Biochemist: A tyrosine stands out among the aliphatic side chains on this site's strands. The target is a gliding motility-associated C-terminal domain-containing protein from Sporocytophaga sp., possibly one domain of it.

Target sequence: ILTNLEGGLVFKPSNPAPNNVFKITVPNLSNTKLEVLNASGVTVYPESTFLQWDGKDTNGEACANGTYRFNIKVNGTVIYQGQLILKRM

Starting minibinder: GSSSNEITLYGVTTPEEAALYLRIGYNALRIMQNTDDIKEAEKLARKILKELGLPDEEPEFKQKGDKRIFTLRDKNGKLLVKAVYVEEEDQ

Predicted complex (target, then binder):
Amino acid sequence: ILTNLEGGLVFKPSNPAPNNVFKITVPNLSNTKLEVLNASGVTVYPESTFLQWDGKDTNGEACANGTYRFNIKVNGTVIYQGQLILKRM
Amino acid sequence: GSSSNEITLYGVTTPEEAALYLRIGYNALRIMQNTDDIKEAEKLARKILKELGLPDEEPEFKQKGDKRIFTLRDKNGKLLVKAVYVEEEDQ
């Protein structure tokens, strides 16, 4: 565990290059969902089996630059949690 | 395209295994984001693996064009994790 690396994984969604996403592939584990919350704990990407996030909310609006938390859930249980730093240029 | 900041787990069938290998994959992305020195990256990855009780798994970092690629294999060569770090997609 890299306890000395402060912050989170920086990702840089760019318009019109949607391939700058955060993505997880777990083909042998069913009912896996991704959820993303902002620094205040507000959900900006409601849990979804679509395991990637392009930095936009459900209305297609760009989320603000800053720190976000992602949860990976299996059957409703958070199995892994990490930080993302959204840095739109 | 498939150029994204991506973690792929192979052969994982339980939530506990997924949590373990997601931690490794996420940290590999963090390492690749912070250094392009392959020897330093391997040193950090081996430290993580030792702390997680997996000293016999083999990390590898490499550069292919604009992608930095991490793989983790078990002692028999079976692929367990792949993580790909890119700054932007080319096509």
């Amino acid at each position: 565990i890299l306890t000395n690396l402060e912050g989170g994984l920086v990702f840089k969604p760019s318009n019109p290059a949607p391939n700058n996403v955060f993505k997880i592939t777990v083909p042998n584990l069913s009912n896996t969902k991704l959820e993303v919350l902002n620094a205040s704990g507000v959900t900006v990407y409601p849990e979804s089996t679509f395991l990637q996030w392009d930095g936009k909310d459900t209305n297609g609006e760009a989320c603000a630059n800053g720190t976000y938390r992602f949860n990976i859930k299996v059957n409703g249980t958070v199995i892994y949690q990490g930080q993302l730093i959204l840095k739109r240029m | 395209g498939s150029s994204s900041n991506e973690i792929t787990l192979y052969g994982v069938t339980t939530p506990e295994e997924a949590a373990l290998y997601l931690r490794i994959g996420y940290n590999a992305l963090r390492i690749m984001q912070n250094t392009d020195d392959i020897k330093e990256a391997e040193k950090l990855a081996r430290k993580i693996l030792k702390e997680l009780g997996l000293p016999d798994e083999e990390p590898e970092f490499k550069q292919k064009g604009d992608k930095r690629i991490f793989t983790l294999r078990d002692k028999n060569g079976k692929l367990l994790v792949k993580a790909v770090y890119v700054e932007e997609e080319d096509q």

Structural biologist: That is the target's Tyr80. The binder's first helix lies against it, while the binder's first strand pairs with the target strand running from Val21 to Thr25. Every structure and binding outcome here is computed, not measured.

Biochemist: Take the binder's leucine 22 to phenylalanine. This helix residue rests on target Ile24, Ile72 and Tyr80.

Structural biologist: The mutation is predicted to be harmless. The ring adds target Phe70, but this hydrophobic patch seems content with either side chain. The starting design remains the reference, our best so far.

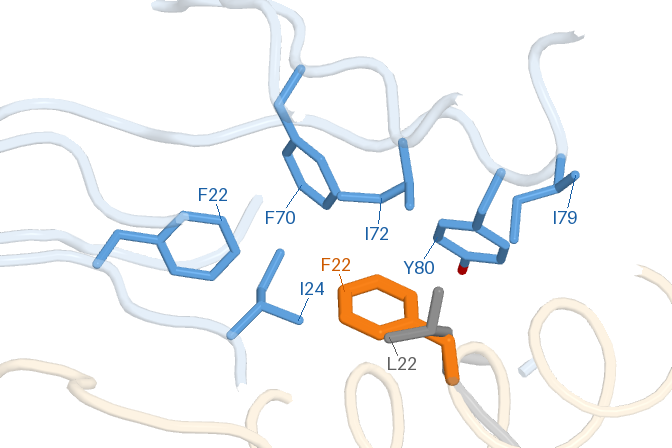
Leucine 22 to phenylalanine near target Ile24, Phe70, Ile72 and Tyr80, with the old side chain gray, the new one orange and target residues blue. Each close-up shows one of several predicted models, with close polar atoms joined by dashes; a bond that most other predictions lack is treated as absent in the text.

Biochemist: What about glutamate 88 to valine, in the fourth strand? The glutamate only grazes target Asn19 and Asn20.

Structural biologist: This candidate is predicted to bind more tightly and becomes the reference. Valine packs against target Lys12 and Asn20, and the binder's Ser3 and Asn5 gain hydrogen bonds along target Asn19 to Val21. A beta-branched residue may suit this strand better.

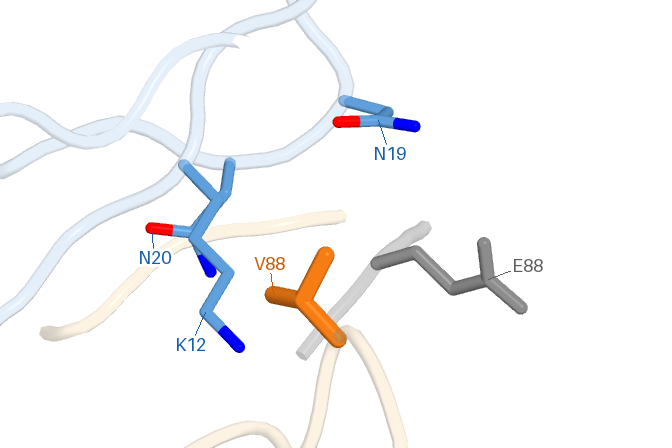
Glutamate 88 to valine, with target Lys12, Asn19 and Asn20.

Biochemist: And valine 88 to threonine, where valine meets target Lys12 and Asn20?

Structural biologist: The modelled interaction is about the same, so valine stays. Threonine merely brushes target Asn19, and the binder's Ser3 switches to target Lys12. Being uncharged and beta-branched probably matters more than valine's particular contacts.

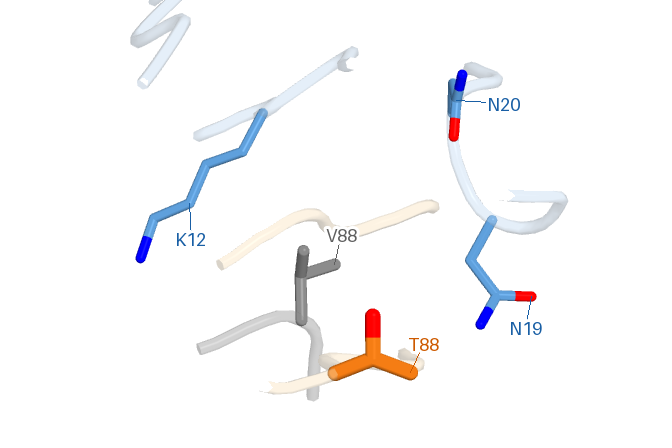
Valine 88 to threonine, with target Lys12, Asn19 and Asn20.

Biochemist: In the first helix, arginine 30 to alanine? The arginine lies across target Gly8 and Leu9.

Structural biologist: The modelled interaction gets weaker. Alanine scarcely reaches Leu9, probably leaving that stretch of target uncovered, and the hydrogen bonds at the binder's N-terminus rearrange.

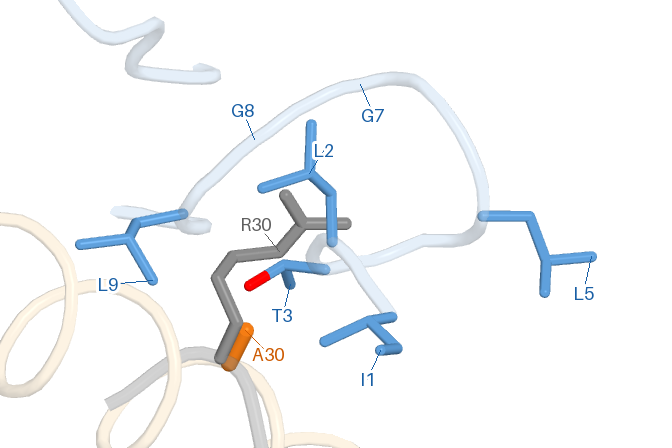
Arginine 30 to alanine, with target Leu5, Gly7, Gly8 and Leu9.

Biochemist: How about tyrosine 10 to tryptophan? This first-strand tyrosine has no lasting contact with the target.

Structural biologist: By the score it is roughly level, and the reference stands. Tryptophan rests on target Pro27, but the binder's Ser3 and Asn5 lose hydrogen bonds, perhaps offsetting that.

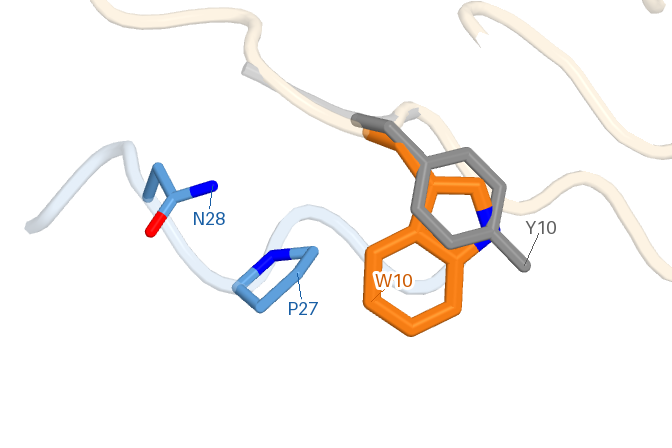
Tyrosine 10 to tryptophan, with target Pro27 and Asn28.

Biochemist: Consider serine 3 to tryptophan with tyrosine 26 to glutamate. The serine hydrogen-bonds to the target backbone at Asn19 and Val21. The tyrosine does so at Leu9 and Gln83, and packs against Leu9, Phe70 and Tyr80.

Structural biologist: The pair is predicted to be harmful. Tryptophan makes a backbone bond to Asn19. Glutamate keeps Phe70 and bonds to Tyr80 and Gln83 but loses Leu9, while the binder's helix lets go of target Val74 and Ile79. A charge in that hydrophobic patch is plausibly costly, though neither mutation is isolated.

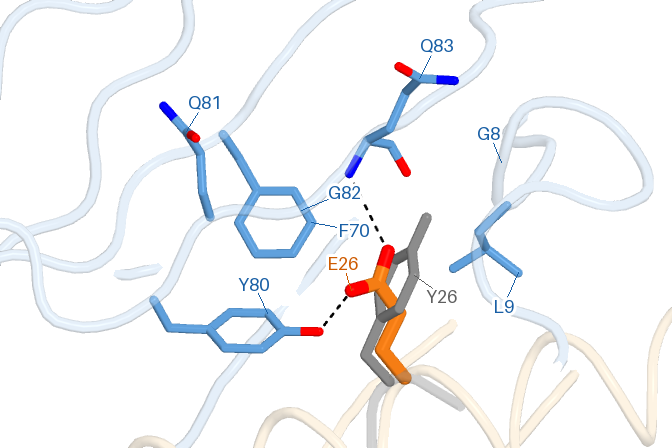
Tyrosine 26 to glutamate, with target Leu9, Phe70, Tyr80 and Gln83.

Biochemist: Then arginine 30 to methionine with isoleucine 31 to alanine? The arginine covers target Gly8 and Leu9, and the isoleucine touches Leu2.

Structural biologist: That candidate is inferior by the score. Methionine preserves the arginine's packing, while alanine loses Leu2. Either the missing guanidinium or the lost hydrophobic contact could be responsible.

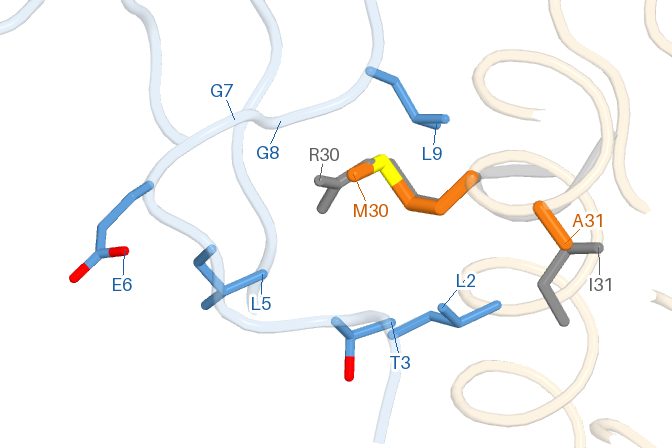
Arginine 30 to methionine and isoleucine 31 to alanine, with target Leu2, Gly8 and Leu9.

Biochemist: What of serine 3 to isoleucine, where serine bonds to the backbone of target Asn19 and Val21?

Structural biologist: Predicted binding hardly changes, so the reference holds. Isoleucine only skims target Asn20 and Val21, suggesting that the serine's bonds are dispensable.

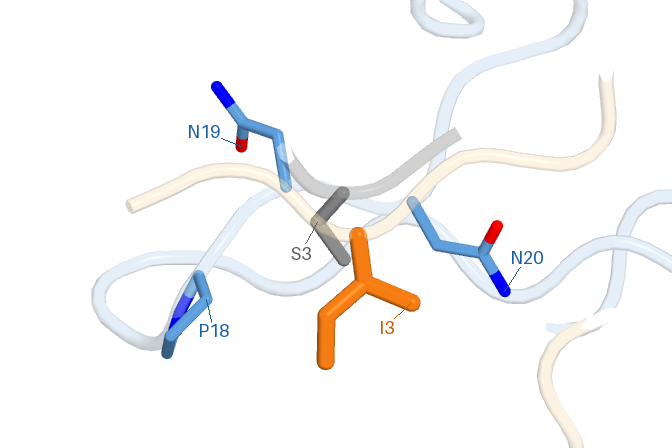
Serine 3 to isoleucine, with target Pro18, Asn19 and Asn20.

Biochemist: Suppose serine 3 to isoleucine comes with asparagine 5 to tyrosine. The serine has those same bonds, and the asparagine bonds to target Asn20 and pairs its backbone with Val21 and Lys23.

Structural biologist: The modelled interaction gets stronger, and both mutations join Val88 in the reference. Tyr5 keeps the strand pairing, packs against target Leu9, Val10, Phe11 and Phe22, and bonds to Val10's backbone. Ile3 pairs with target Lys12. Since isoleucine alone changes little, the ring filling a hydrophobic groove is the likely cause, although the two may cooperate.

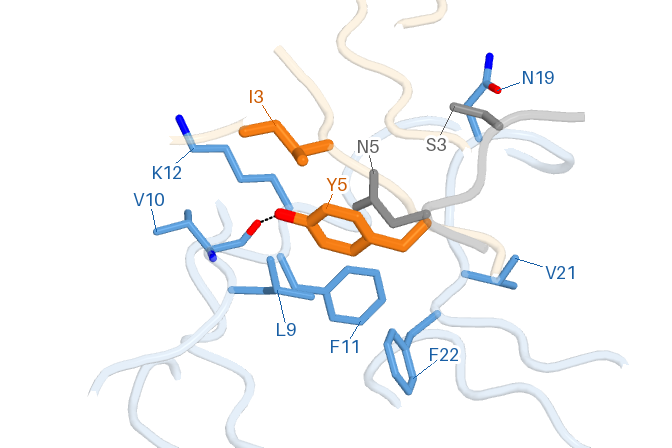
Asparagine 5 to tyrosine and serine 3 to isoleucine, with target Leu9, Val10, Phe11, Lys12 and Phe22.

Biochemist: How does arginine 30 to methionine fare alone? The arginine now bonds to the backbone of target Glu6 and Gly8, and packs along Gly7 to Leu9.

Structural biologist: It is predicted to bind more weakly. Methionine touches target Leu5, Gly8 and Leu9 but cannot donate side-chain hydrogen bonds. The loop's carbonyls seem to favor a guanidinium.

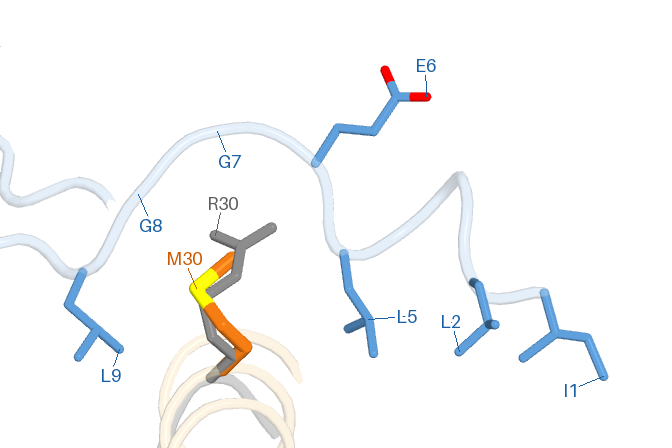
Arginine 30 to methionine, with target Leu5, Glu6, Gly7, Gly8 and Leu9.

Biochemist: Take alanine 18 to valine with leucine 29 to isoleucine, both in the first helix. The alanine grazes target Leu29 and Ile79, and the binder's leucine rests on target Leu9.

Structural biologist: The modelled interaction gets much weaker. Valine packs on Ile79 and isoleucine keeps Leu9, but the binder's Tyr5, Ile7 and Arg30 each lose some packing. Beta-branched residues suit helices poorly and may disturb this one, though the blame cannot be divided.

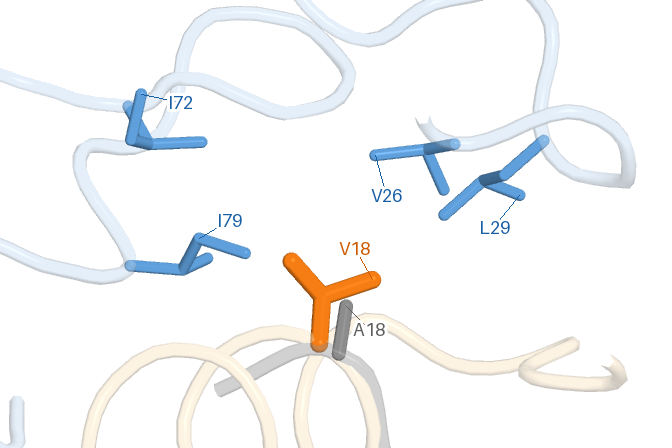
Alanine 18 to valine, with target Val26, Leu29, Ile72 and Ile79.

Biochemist: And arginine 30 to methionine with isoleucine 48 to valine? The arginine holds the target's Glu6 to Leu9 stretch, and the isoleucine, in the second helix, hardly reaches Leu2.

Structural biologist: By the score, this is inferior. Valine settles against Leu2, but methionine again lacks the bonds to the loop, which may be explanation enough.

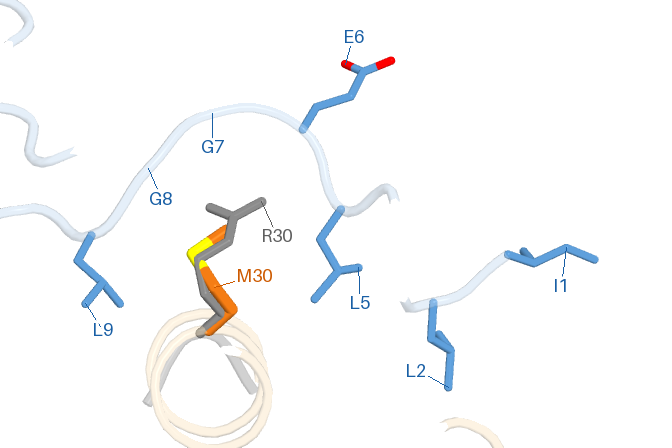
Arginine 30 to methionine, with target Leu5, Glu6, Gly8 and Leu9.

Biochemist: What about asparagine 27 to isoleucine? This helix position has no stable target contact.

Structural biologist: The mutation is predicted to be harmful. Isoleucine only brushes target Leu2 and Leu5, and the contacts offer no clear explanation.

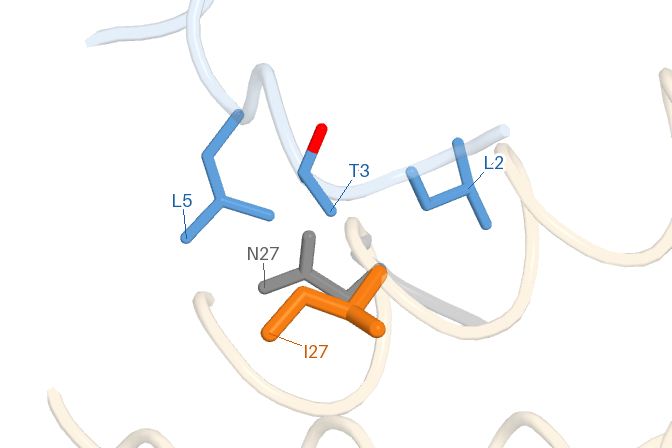
Asparagine 27 to isoleucine, with target Leu2, Thr3 and Leu5.

Biochemist: Suppose glycine 1 to glutamine accompanies asparagine 27 to isoleucine. The glycine skims target Lys12 and Ser14, and the asparagine has no regular partner.

Structural biologist: This candidate is predicted to bind more weakly. Glutamine packs and hydrogen-bonds with Lys12, isoleucine finds no steady contact, and the binder's Arg30 loses its bond to target Glu6. The new terminal contact apparently cannot make up for Ile27.

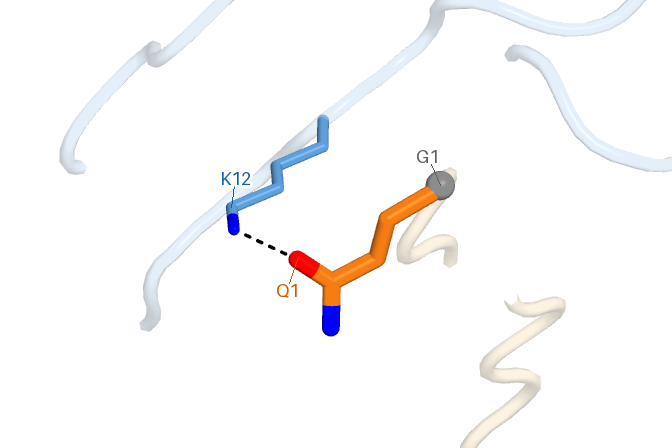
Glycine 1 to glutamine, with target Lys12.

Biochemist: How about arginine 30 to aspartate, given the arginine's bonds to target Glu6 and Gly8 and its packing through Leu9?

Structural biologist: The modelled interaction weakens. Aspartate barely reaches Leu9. It is probably too short, and a carboxylate cannot donate hydrogen bonds to backbone carbonyls.

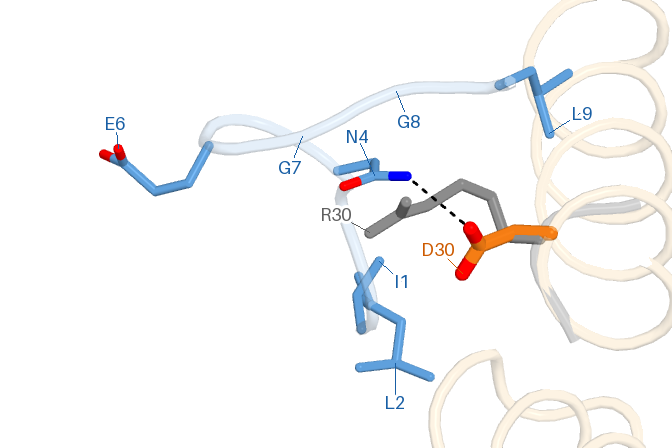
Arginine 30 to aspartate, with target Glu6, Gly7, Gly8 and Leu9.

Biochemist: Consider the binder's leucine 9 to tyrosine with alanine 19 to methionine. The leucine pairs with target Thr25 and packs against Val26, and the alanine sits on Ile79.

Structural biologist: That candidate is far inferior by the score. Both new residues keep those contacts, and tyrosine adds target Ile24, but the binder's Ile7 and Leu22 lose Ile24. The extra bulk may crowd a snug interface, and either mutation could be responsible.

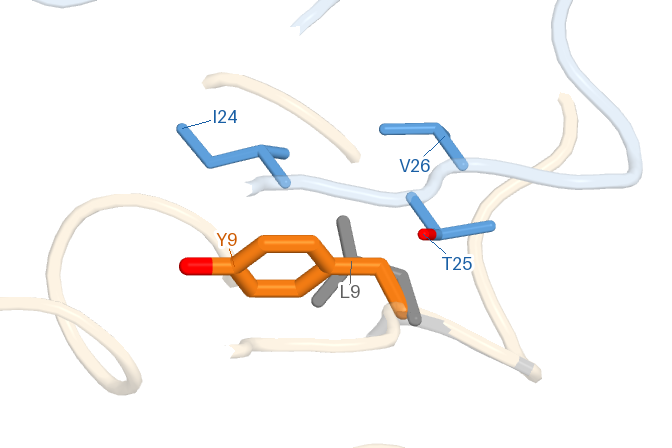
Leucine 9 to tyrosine, with target Ile24, Thr25 and Val26.

Biochemist: And glutamate 6 to arginine with glutamine 91 to tyrosine? The glutamate lies against target Lys23, and the terminal glutamine grazes Asn15.

Structural biologist: Together they are predicted to be harmful. Arginine still packs against Lys23 but brings positive charges together, while tyrosine makes no lasting contact. Repulsion is a reasonable guess, though neither mutation appears alone.

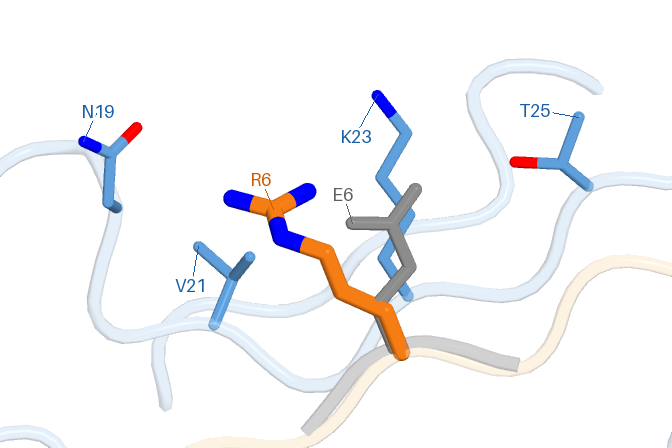
Glutamate 6 to arginine, with target Asn19, Val21, Lys23 and Thr25.

Biochemist: Which design comes out best overall?

Structural biologist: The one carrying serine 3 to isoleucine, asparagine 5 to tyrosine and glutamate 88 to valine. It is predicted to bind more tightly than the start, with a confidently modelled interface.

Its sequence: GSISYEITLYGVTTPEEAALYLRIGYNALRIMQNTDDIKEAEKLARKILKELGLPDEEPEFKQKGDKRIFTLRDKNGKLLVKAVYVEVEDQ

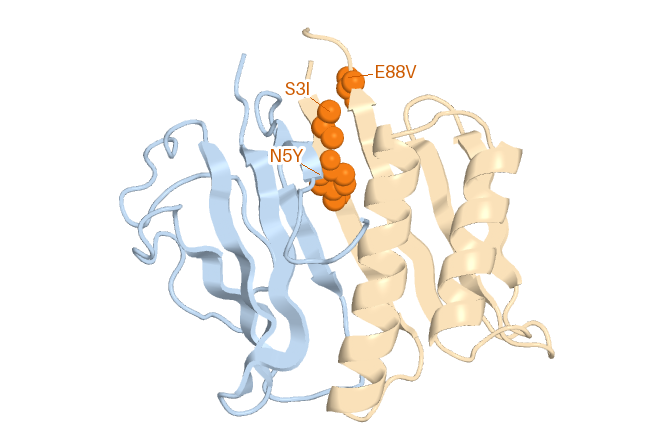
The whole final complex, with the target pale blue, the binder pale orange and side chains that differ from the start as orange spheres.

Biochemist: So what does this target want from a binder?

Structural biologist: The predictions favor a strand paired with target Val21 to Thr25, with tyrosine at binder position 5, alongside Ile3, reaching target Phe11 and Phe22. On the helix, they favor leucine or phenylalanine at 22 and retaining Tyr26 against the patch around target Tyr80, with Arg30 long enough to cover the Glu6 to Leu9 stretch and bond to its backbone. Position 88 does well with valine or threonine.

They argue against alanine, methionine or aspartate at binder position 30, and isoleucine at 27. On evidence from paired mutations only, they also disfavor a negative charge at 26, a positive charge facing target Lys23 and, most sharply, beta-branching at 18 and 29 together or extra bulk at 9 and 19 together.